Interviewer: Which surface of the target does the binder cover?

Designer: A mostly helical face of a LuxR C-terminal-related transcriptional regulator from Dyadobacter, where hydrophobic side chains lie among charged and polar ones. The binder is a nanobody. All structures and binding effects here are computed, not measured, and may be mistaken.

Interviewer: The target sequence is: MHLTKFPSFHSNAVIDGFSCLKPREWKILVLIVNDFTNSEIMNALNLKRRTILNLRNSIGDKLGLKDEHTLAIFASANRDVILFRYNLYRAKSGNQAIVLP

The starting nanobody is: EVQLVESGGGLVRAGGSLRLSCAASLRISPFDFYTMGWFRQDPGKEREFVAAIDMGGGLTSYPDSVKGRFTISKDNARNAVYLQMNNLKPEDTAVYYCAVLLIRLGTVPDLDYWGQGTQVTVSS

In silico complex, binder last:
């Protein structure tokens, strides 16, 4: 399933949407995918509610999803794609510590 | 600790084929999400993504540089992946690393496991 099928996205915009997510935004999106409440996200990441709400708005803007309800629906419908893309993101950006023999 | 066992590298002429294998010793719960994949690196350069597969649903991803030439496949019973590399080019020369990217939700951190690498050399 491709993320290029998001509402209101052209295919080029959707291709870039995940590339714009910052580390905390990715982690929040992954927690939303797994049905964490805002209170649970606050505790897991040690963040204030206002910060969580601002980050959710930022995620929505980057993915073309302008409304908190739409982000939750998107996350539920695209769980496997989101988690797969998150693993690729982690491997490409945070994984420079391979020690050559 | 997770062990990754890579094999299948070697020397091959341009236009040839190789098949890489990687098996991981893992305990996987039904709620874990994990990806296996291949990255490659020349000394002094950044690691390049080559192929990945979602071990649950089988989603795959490739960069344009290998799309159409390389195919990743999986064997869930063995926690293994295979990379079929066709129409190899000298620029495919690199050390190829297998990776396991595991998401365990809740309070535990995400886990990354990497192999020791296998050399692939493509001669003109």
């Amino acid at each position: 399933m491709h993320l290029t099928k998001f509402p209101s996205f052209h295919s080029n915009a959707v291709i870039d949407g995940f590339s714009c997510l910052k580390p905390r935004e990715w982690k929040i999106l992954v927690l939303i995918v797994n049905d964490f409440t805002n209170s649970e996200i606050m505790n897991a990441l040690n963040l204030k509610r206002r910060t969580i709400l601002n980050l959710r708005n930022s995620i929505g803007d980057k993915l073309g999803l302008k409304d908190e309800h739409t982000l939750a629906i998107f996350a539920s419908a695209n769980r496997d794609v989101i988690l797969f893309r998150y693993n690729l993101y982690r491997a490409k950006s945070g994984n420079q510590a391979i020690v050559l023999p | 600790e997770v062990q990754l066992v890579e094999s299948g590298g070697g020397l091959v002429r341009a236009g040839g084929s190789l098949r890489l294998s990687c098996a991981a010793s893992l305990r996987i719960s039904p709620f874990d999400f994990y990806t296996m994949g291949w990255f490659r690196q020349d000394p002094g350069k950044e690691r390049e993504f080559v192929a990945a597969i979602d071990m649950g649903g089988g989603l795959t991803s490739y960069p344009d540089s290998v799309k159409g030439r390389f195919t990743i496949s999986k064997d869930n019973a063995r926690n293994a992946v295979y990379l079929q590399m066709n129409n190899l080019k000298p620029e495919d020369t690199a050390v190829y690393y297998c990776a396991v990217l595991l998401i365990r939700l809740g309070t535990v951190p995400d886990l990354d496991y990497w192999g020791q690498g296998t050399q692939v050399t493509v001669s003109s």

Numbering runs sequentially along each chain, with no antibody scheme. The first design makes two changes in CDR2. Asp54 rests against target Phe84, close to target Asp80, and Gly57 has no steady contact. D54S with G57A: keep or toss, binding-wise?

Designer: Keep; predicted binding improves, and this becomes the baseline. Ser54 still meets Phe84, while binder Ala57 and Leu59 now touch Asp80. Removing a negative charge beside another probably eases repulsion, though the new alanine could also contribute.

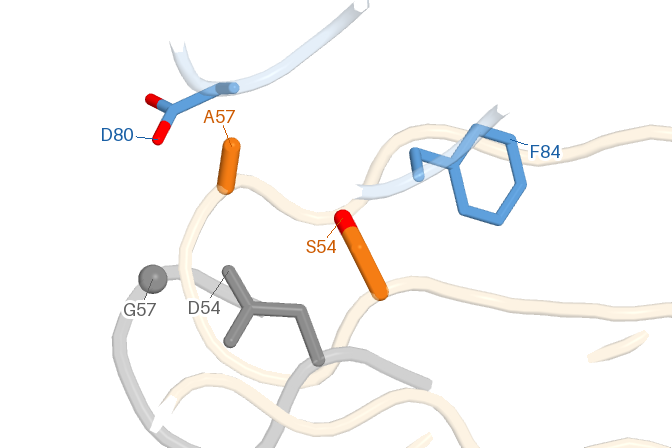
D54S and G57A by target Asp80 and Phe84, with old side chains gray, new ones orange and target residues blue. Dashes in these pictures mark polar contacts in a single prediction; the description keeps to bonds found in a majority of the models.

Interviewer: In CDR3, Pro109 has no lasting contact, while Asp110 lies against target Tyr86 and Arg90 and hydrogen-bonds to the tyrosine. Say whether P109V with D110E raises binding.

Designer: It does in the model, so both join the baseline. Glu110 keeps those contacts and forms salt bridges with target Lys27 and Arg90, plausibly through its longer reach. Val109 finds no partner, but binder Gly106 gains a backbone hydrogen bond to target Asn34, and binder Val108 settles against target Leu31 and Asn34. Either change could be responsible.

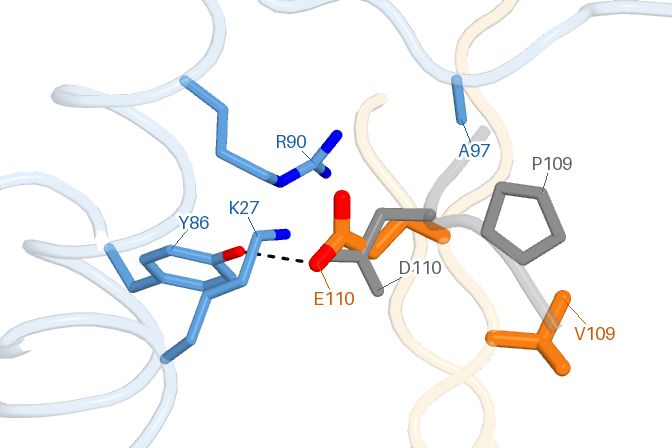
D110E and P109V with target Lys27, Tyr86 and Arg90.

Interviewer: Thr60 in CDR2 grazes target Phe84, and Asp112 in CDR3 forms a salt bridge with target Arg90. If the variant with T60R and D112L were made, would it lose grip?

Designer: No, its predicted grip stays about the same, and the baseline stands. Arg60 still grazes Phe84, and Leu112 only brushes target Arg90, Ala91 and Gly94. New contacts from binder Leu101 and the Leu111 backbone to Arg90 may offset losing the bridge, Val108's packing and Leu101's hydrogen bond to target Asn87.

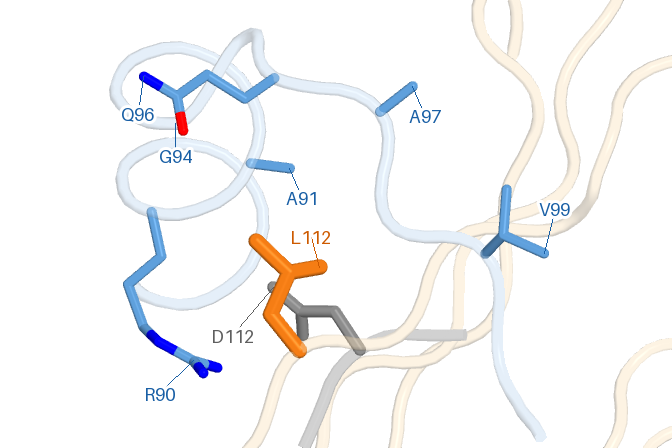
D112L with target Arg90, Ala91 and Gly94.

Interviewer: So binder Asp112 is still paired with target Arg90. Is D112T alone harmful or helpful to the complex?

Designer: Neither; it is computed to be roughly neutral and isn't adopted. Thr112 and the binder's Leu111 backbone both hydrogen-bond to Arg90, which suggests that neutral polar contacts can substitute for this salt bridge.

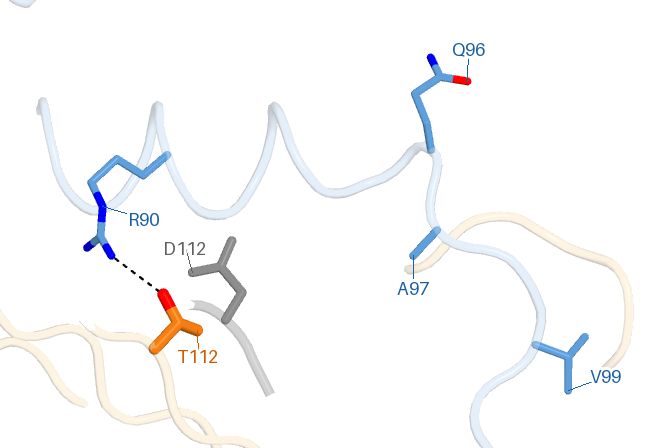
D112T with target Arg90, Gln96, Ala97 and Val99.

Interviewer: Binder Ser54 touches target Phe84, and Ile103 in CDR3 nestles against target Leu83, Tyr86 and Asn87. Is binding preserved with S54F and I103V?

Designer: No, predicted binding is reduced, so both are dropped. Phe54 reaches target Asp80 and Phe84, but Val103 retains only Tyr86, and binder Val108 leaves target Leu31. The shorter valine probably fills its space less well, although a bulky ring beside Asp80 may also cost something.

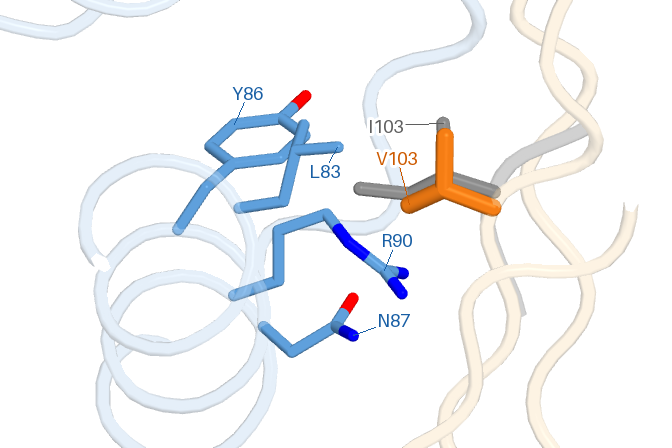
I103V with target Leu83, Tyr86 and Asn87.

Interviewer: Phe33 in CDR1 covers target Asp80, Leu83 and Phe84, while Ile53 in CDR2 skims Phe84. Does binding survive F33V with I53V intact?

Designer: Yes, essentially intact in the prediction, with no new baseline. Val33 keeps only Leu83, and Val53 still skims Phe84. The contacts don't explain why losing the ring costs so little.

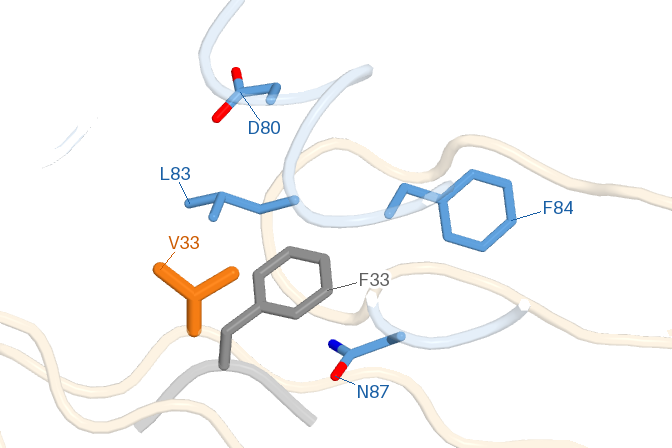
F33V with target Asp80, Leu83 and Phe84.

Interviewer: Leu59 in CDR2 sits on target Asp80, Val81 and Phe84. Leu111 in CDR3 has no regular partner. L59M with L111V: keep or toss?

Designer: Either. Modelled binding is about the same, so the leucines stay. Met59 covers the same patch, as a flexible hydrophobic side chain might, and Val111 remains unengaged. Binder Glu110 loses its bridge to target Arg90 without evident cost.

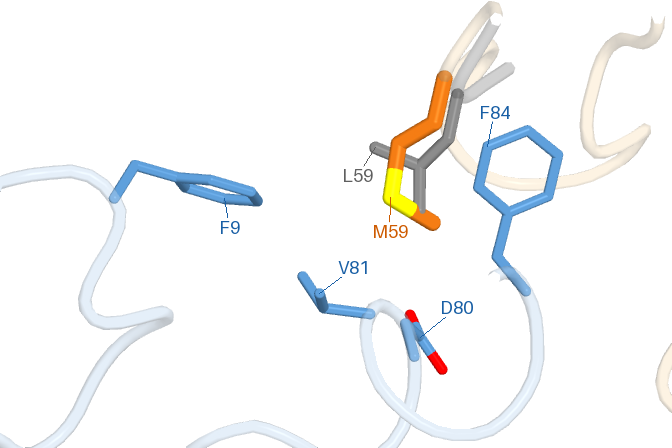
L59M with target Phe9, Asp80, Val81 and Phe84.

Interviewer: In CDR3, Leu102 lightly touches target Asn87 and Arg90, and Gly106 has its backbone bond to target Asn34. Say whether L102I with G106L raises binding.

Designer: It doesn't; predicted binding is flat, and neither is retained. Ile102 makes the same glancing contacts, while Leu106 has no steady one. The bond to Asn34 appears dispensable here.

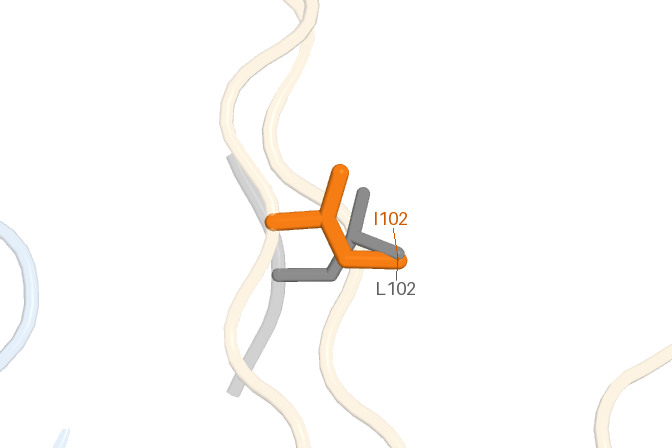
L102I, with no target residue close enough to draw.

Interviewer: Binder Leu111 still has no stable contact. If the L111Y variant were made, would it lose grip on the target?

Designer: No, its grip is expected to stay level, leaving the baseline as it is. Tyr111 just reaches target Arg90, probably too lightly for the ring to add much.

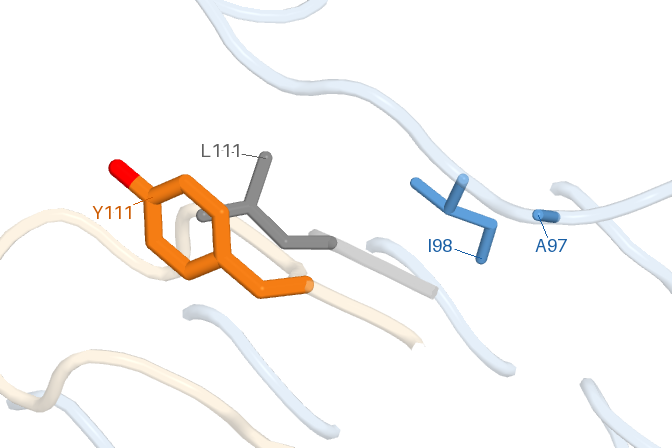
L111Y with target Ala97 and Ile98.

Interviewer: Back in CDR2, Ile53 skims target Phe84, and Leu59 spans target Asp80, Val81 and Phe84. Is I53G with L59D harmful or helpful?

Designer: Harmful, by prediction, and the pair is discarded. Gly53 remains at the edge of Phe84, while Asp59 keeps Phe84 but loses Asp80 and Val81. A carboxylate likely suits this spot poorly, since it offers less hydrophobic surface and faces another acid. Glycine could also loosen the loop, so the blame can't be assigned to one change.

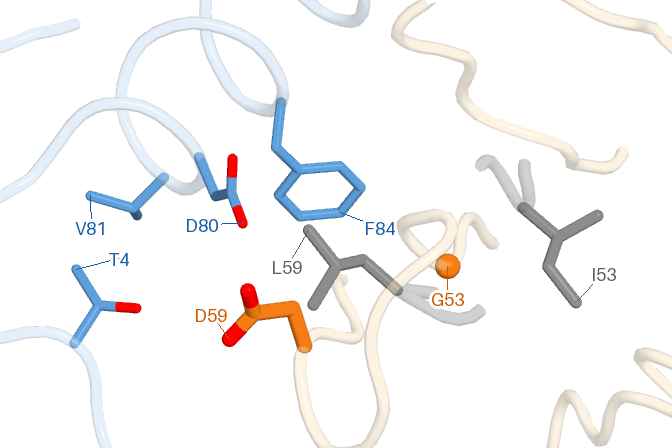
L59D and I53G with target Asp80, Val81 and Phe84.

Interviewer: Phe31 in CDR1 makes no consistent contact with the target. Is binding preserved in the F31N variant?

Designer: Yes, essentially preserved in the model, and the baseline keeps Phe31. Asn31 is just as unengaged, which is presumably why trading an aromatic ring for a small amide matters little.

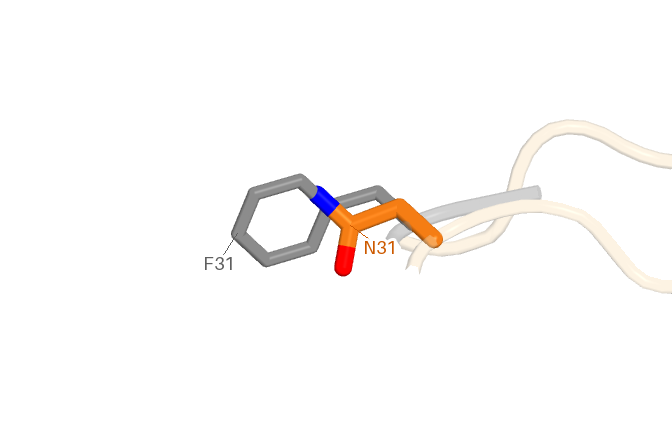
F31N, with no target residue within drawing range.

Interviewer: Neither Val109 nor Leu111 in CDR3 holds on to the target. Does binding survive V109I with L111F intact?

Designer: Yes, computed binding is intact but no better, so neither carries forward. Ile109 has no steady partner, Phe111 brushes target Arg90, and binder Val108 picks up target Val30. The added bulk seems to fall mostly outside the interface.

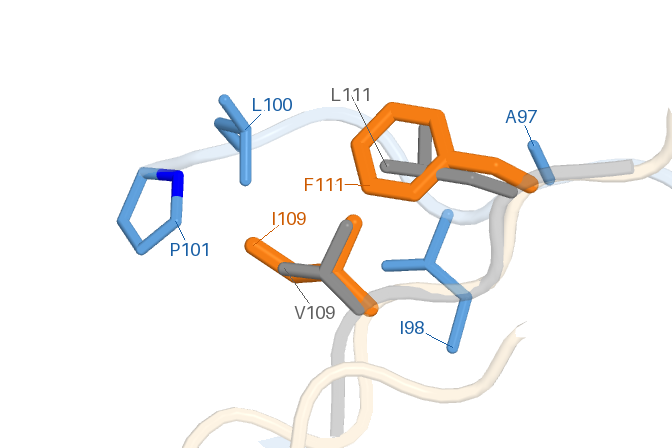
L111F and V109I with target Ala97, Ile98, Leu100 and Pro101.

Interviewer: Binder Gly106 bonds through its backbone to target Asn34, and binder Asp112 bridges to target Arg90. G106V with D112W: keep or toss?

Designer: Toss; predicted binding worsens. Both polar links disappear. Val106 only grazes target Phe36, Trp112 lies against target Arg90 and Ala91, and binder Ile103 loses target Leu83. Earlier designs tolerate losing either link, so I suspect the tryptophan's bulk, the valine's branching near the backbone, or the combination.

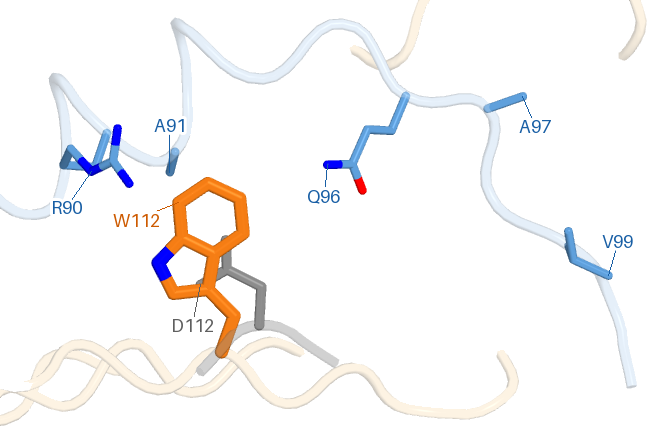
D112W with target Arg90 and Ala91.

Interviewer: The binder's Tyr34, in CDR1, has no steady contact, and its Gly106 again bonds to the target's Asn34. Say whether Y34N with G106R raises binding.

Designer: It doesn't; modelled binding is flat, and the baseline holds. The binder's new Asn34 finds no partner. Arg106 trades the backbone bond for faint contact with target Asn34 and Phe36, suggesting there is room for a long, flexible side chain.

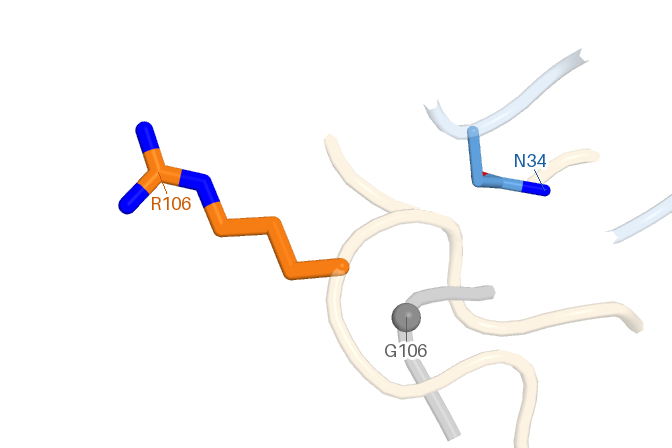
G106R with target Asn34.

Interviewer: Take binder Gly106 by itself, with that same backbone bond. If the G106L variant were made, would it lose grip?

Designer: No, its predicted grip is about the same, and glycine stays. Leu106 has no lasting contact, binder Glu110 loses its bridge to target Arg90, and framework Arg47 meets target Asn95. This single change supports the idea that the bond to target Asn34 is optional.

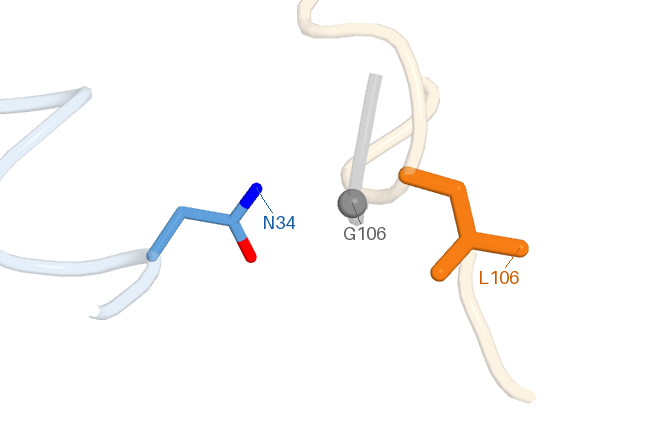
G106L with target Asn34.

Interviewer: Leu101 in CDR3 presses on target Asn87 and Ala91, with a backbone hydrogen bond to Asn87. Binder Asp112 pairs with target Arg90. Is L101I with D112Y harmful or helpful?

Designer: Harmful in the prediction, so neither is kept. Ile101 still touches Asn87 but loses the hydrogen bond and Ala91, Tyr112 scarcely reaches Arg90, and the nanobody shifts on the target. Isoleucine's different branching may disturb the fit, or a large aromatic at 112 may, as is possible with tryptophan too.

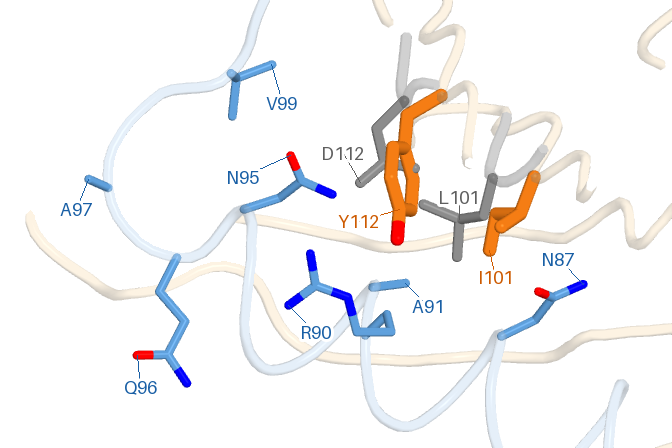
L101I and D112Y with target Asn87, Arg90 and Ala91.

Interviewer: Return to binder Tyr34 in CDR1, which has no stable target contact. Is binding preserved in the Y34I variant?

Designer: Preserved and improved, according to the model, and this becomes the baseline. Ile34 has no stable contact either, so the contacts don't explain the gain. It might help position its binder neighbours Phe33 and Thr35 in a way that tyrosine and asparagine don't, but that is conjecture.

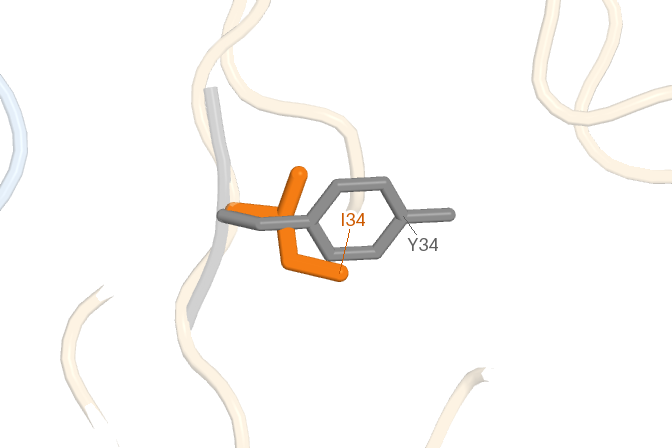
Y34I, with no target residue near enough to show.

Interviewer: Which design comes out best overall?

Designer: That last one, which carries D54S, G57A, P109V, D110E and Y34I. It is predicted to bind far better than the starting nanobody, and its interface is modelled with confidence.

Its sequence is: EVQLVESGGGLVRAGGSLRLSCAASLRISPFDFITMGWFRQDPGKEREFVAAISMGAGLTSYPDSVKGRFTISKDNARNAVYLQMNNLKPEDTAVYYCAVLLIRLGTVVELDYWGQGTQVTVSS

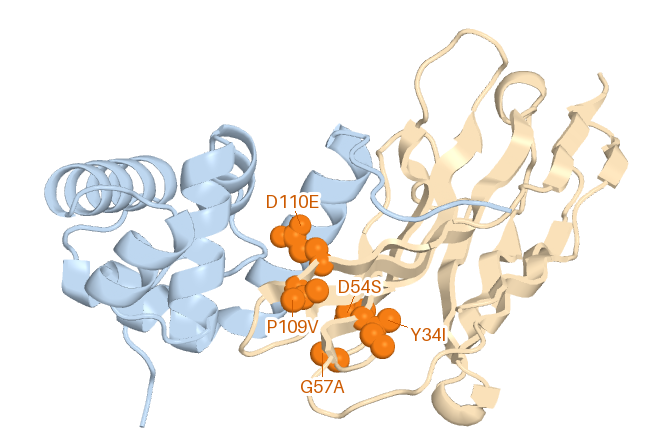
The whole final complex, with the target pale blue, the binder pale orange and the side chains that differ from the start as orange spheres.

Interviewer: What does this target want from a binder?

Designer: Around target Asp80, Val81 and Phe84, the predictions favor an uncharged CDR2 surface, with small residues at 54 and 57 and a hydrophobic leucine or methionine at 59. Further along that helix, they favor binder Leu101 and Ile103 across target Leu83, Tyr86, Asn87 and Ala91. Binder Thr35 hydrogen-bonds to Asn87, and framework aromatics cover target Leu88, Ala91 and Lys92, though no design varies those binder positions.

Beside target Lys27 and Arg90, the favored arrangement is a long acidic side chain, Glu110, together with Val109. Isoleucine is preferred at binder position 34 despite having no steady contact. Binder positions 31 and 111 accept the substitutions tried without predicted gain, and 112 can do without its charge.

The things to avoid all come from paired changes, so each is only a suspect: an acid at 59 with glycine at 53, a shorter side chain at 103 with a ring at 54, and a large aromatic at 112 with either Val106 or Ile101. Overall, the predictions favor close hydrophobic packing along the helix, with negative charge kept away from target Asp80 and directed toward target Lys27 and Arg90.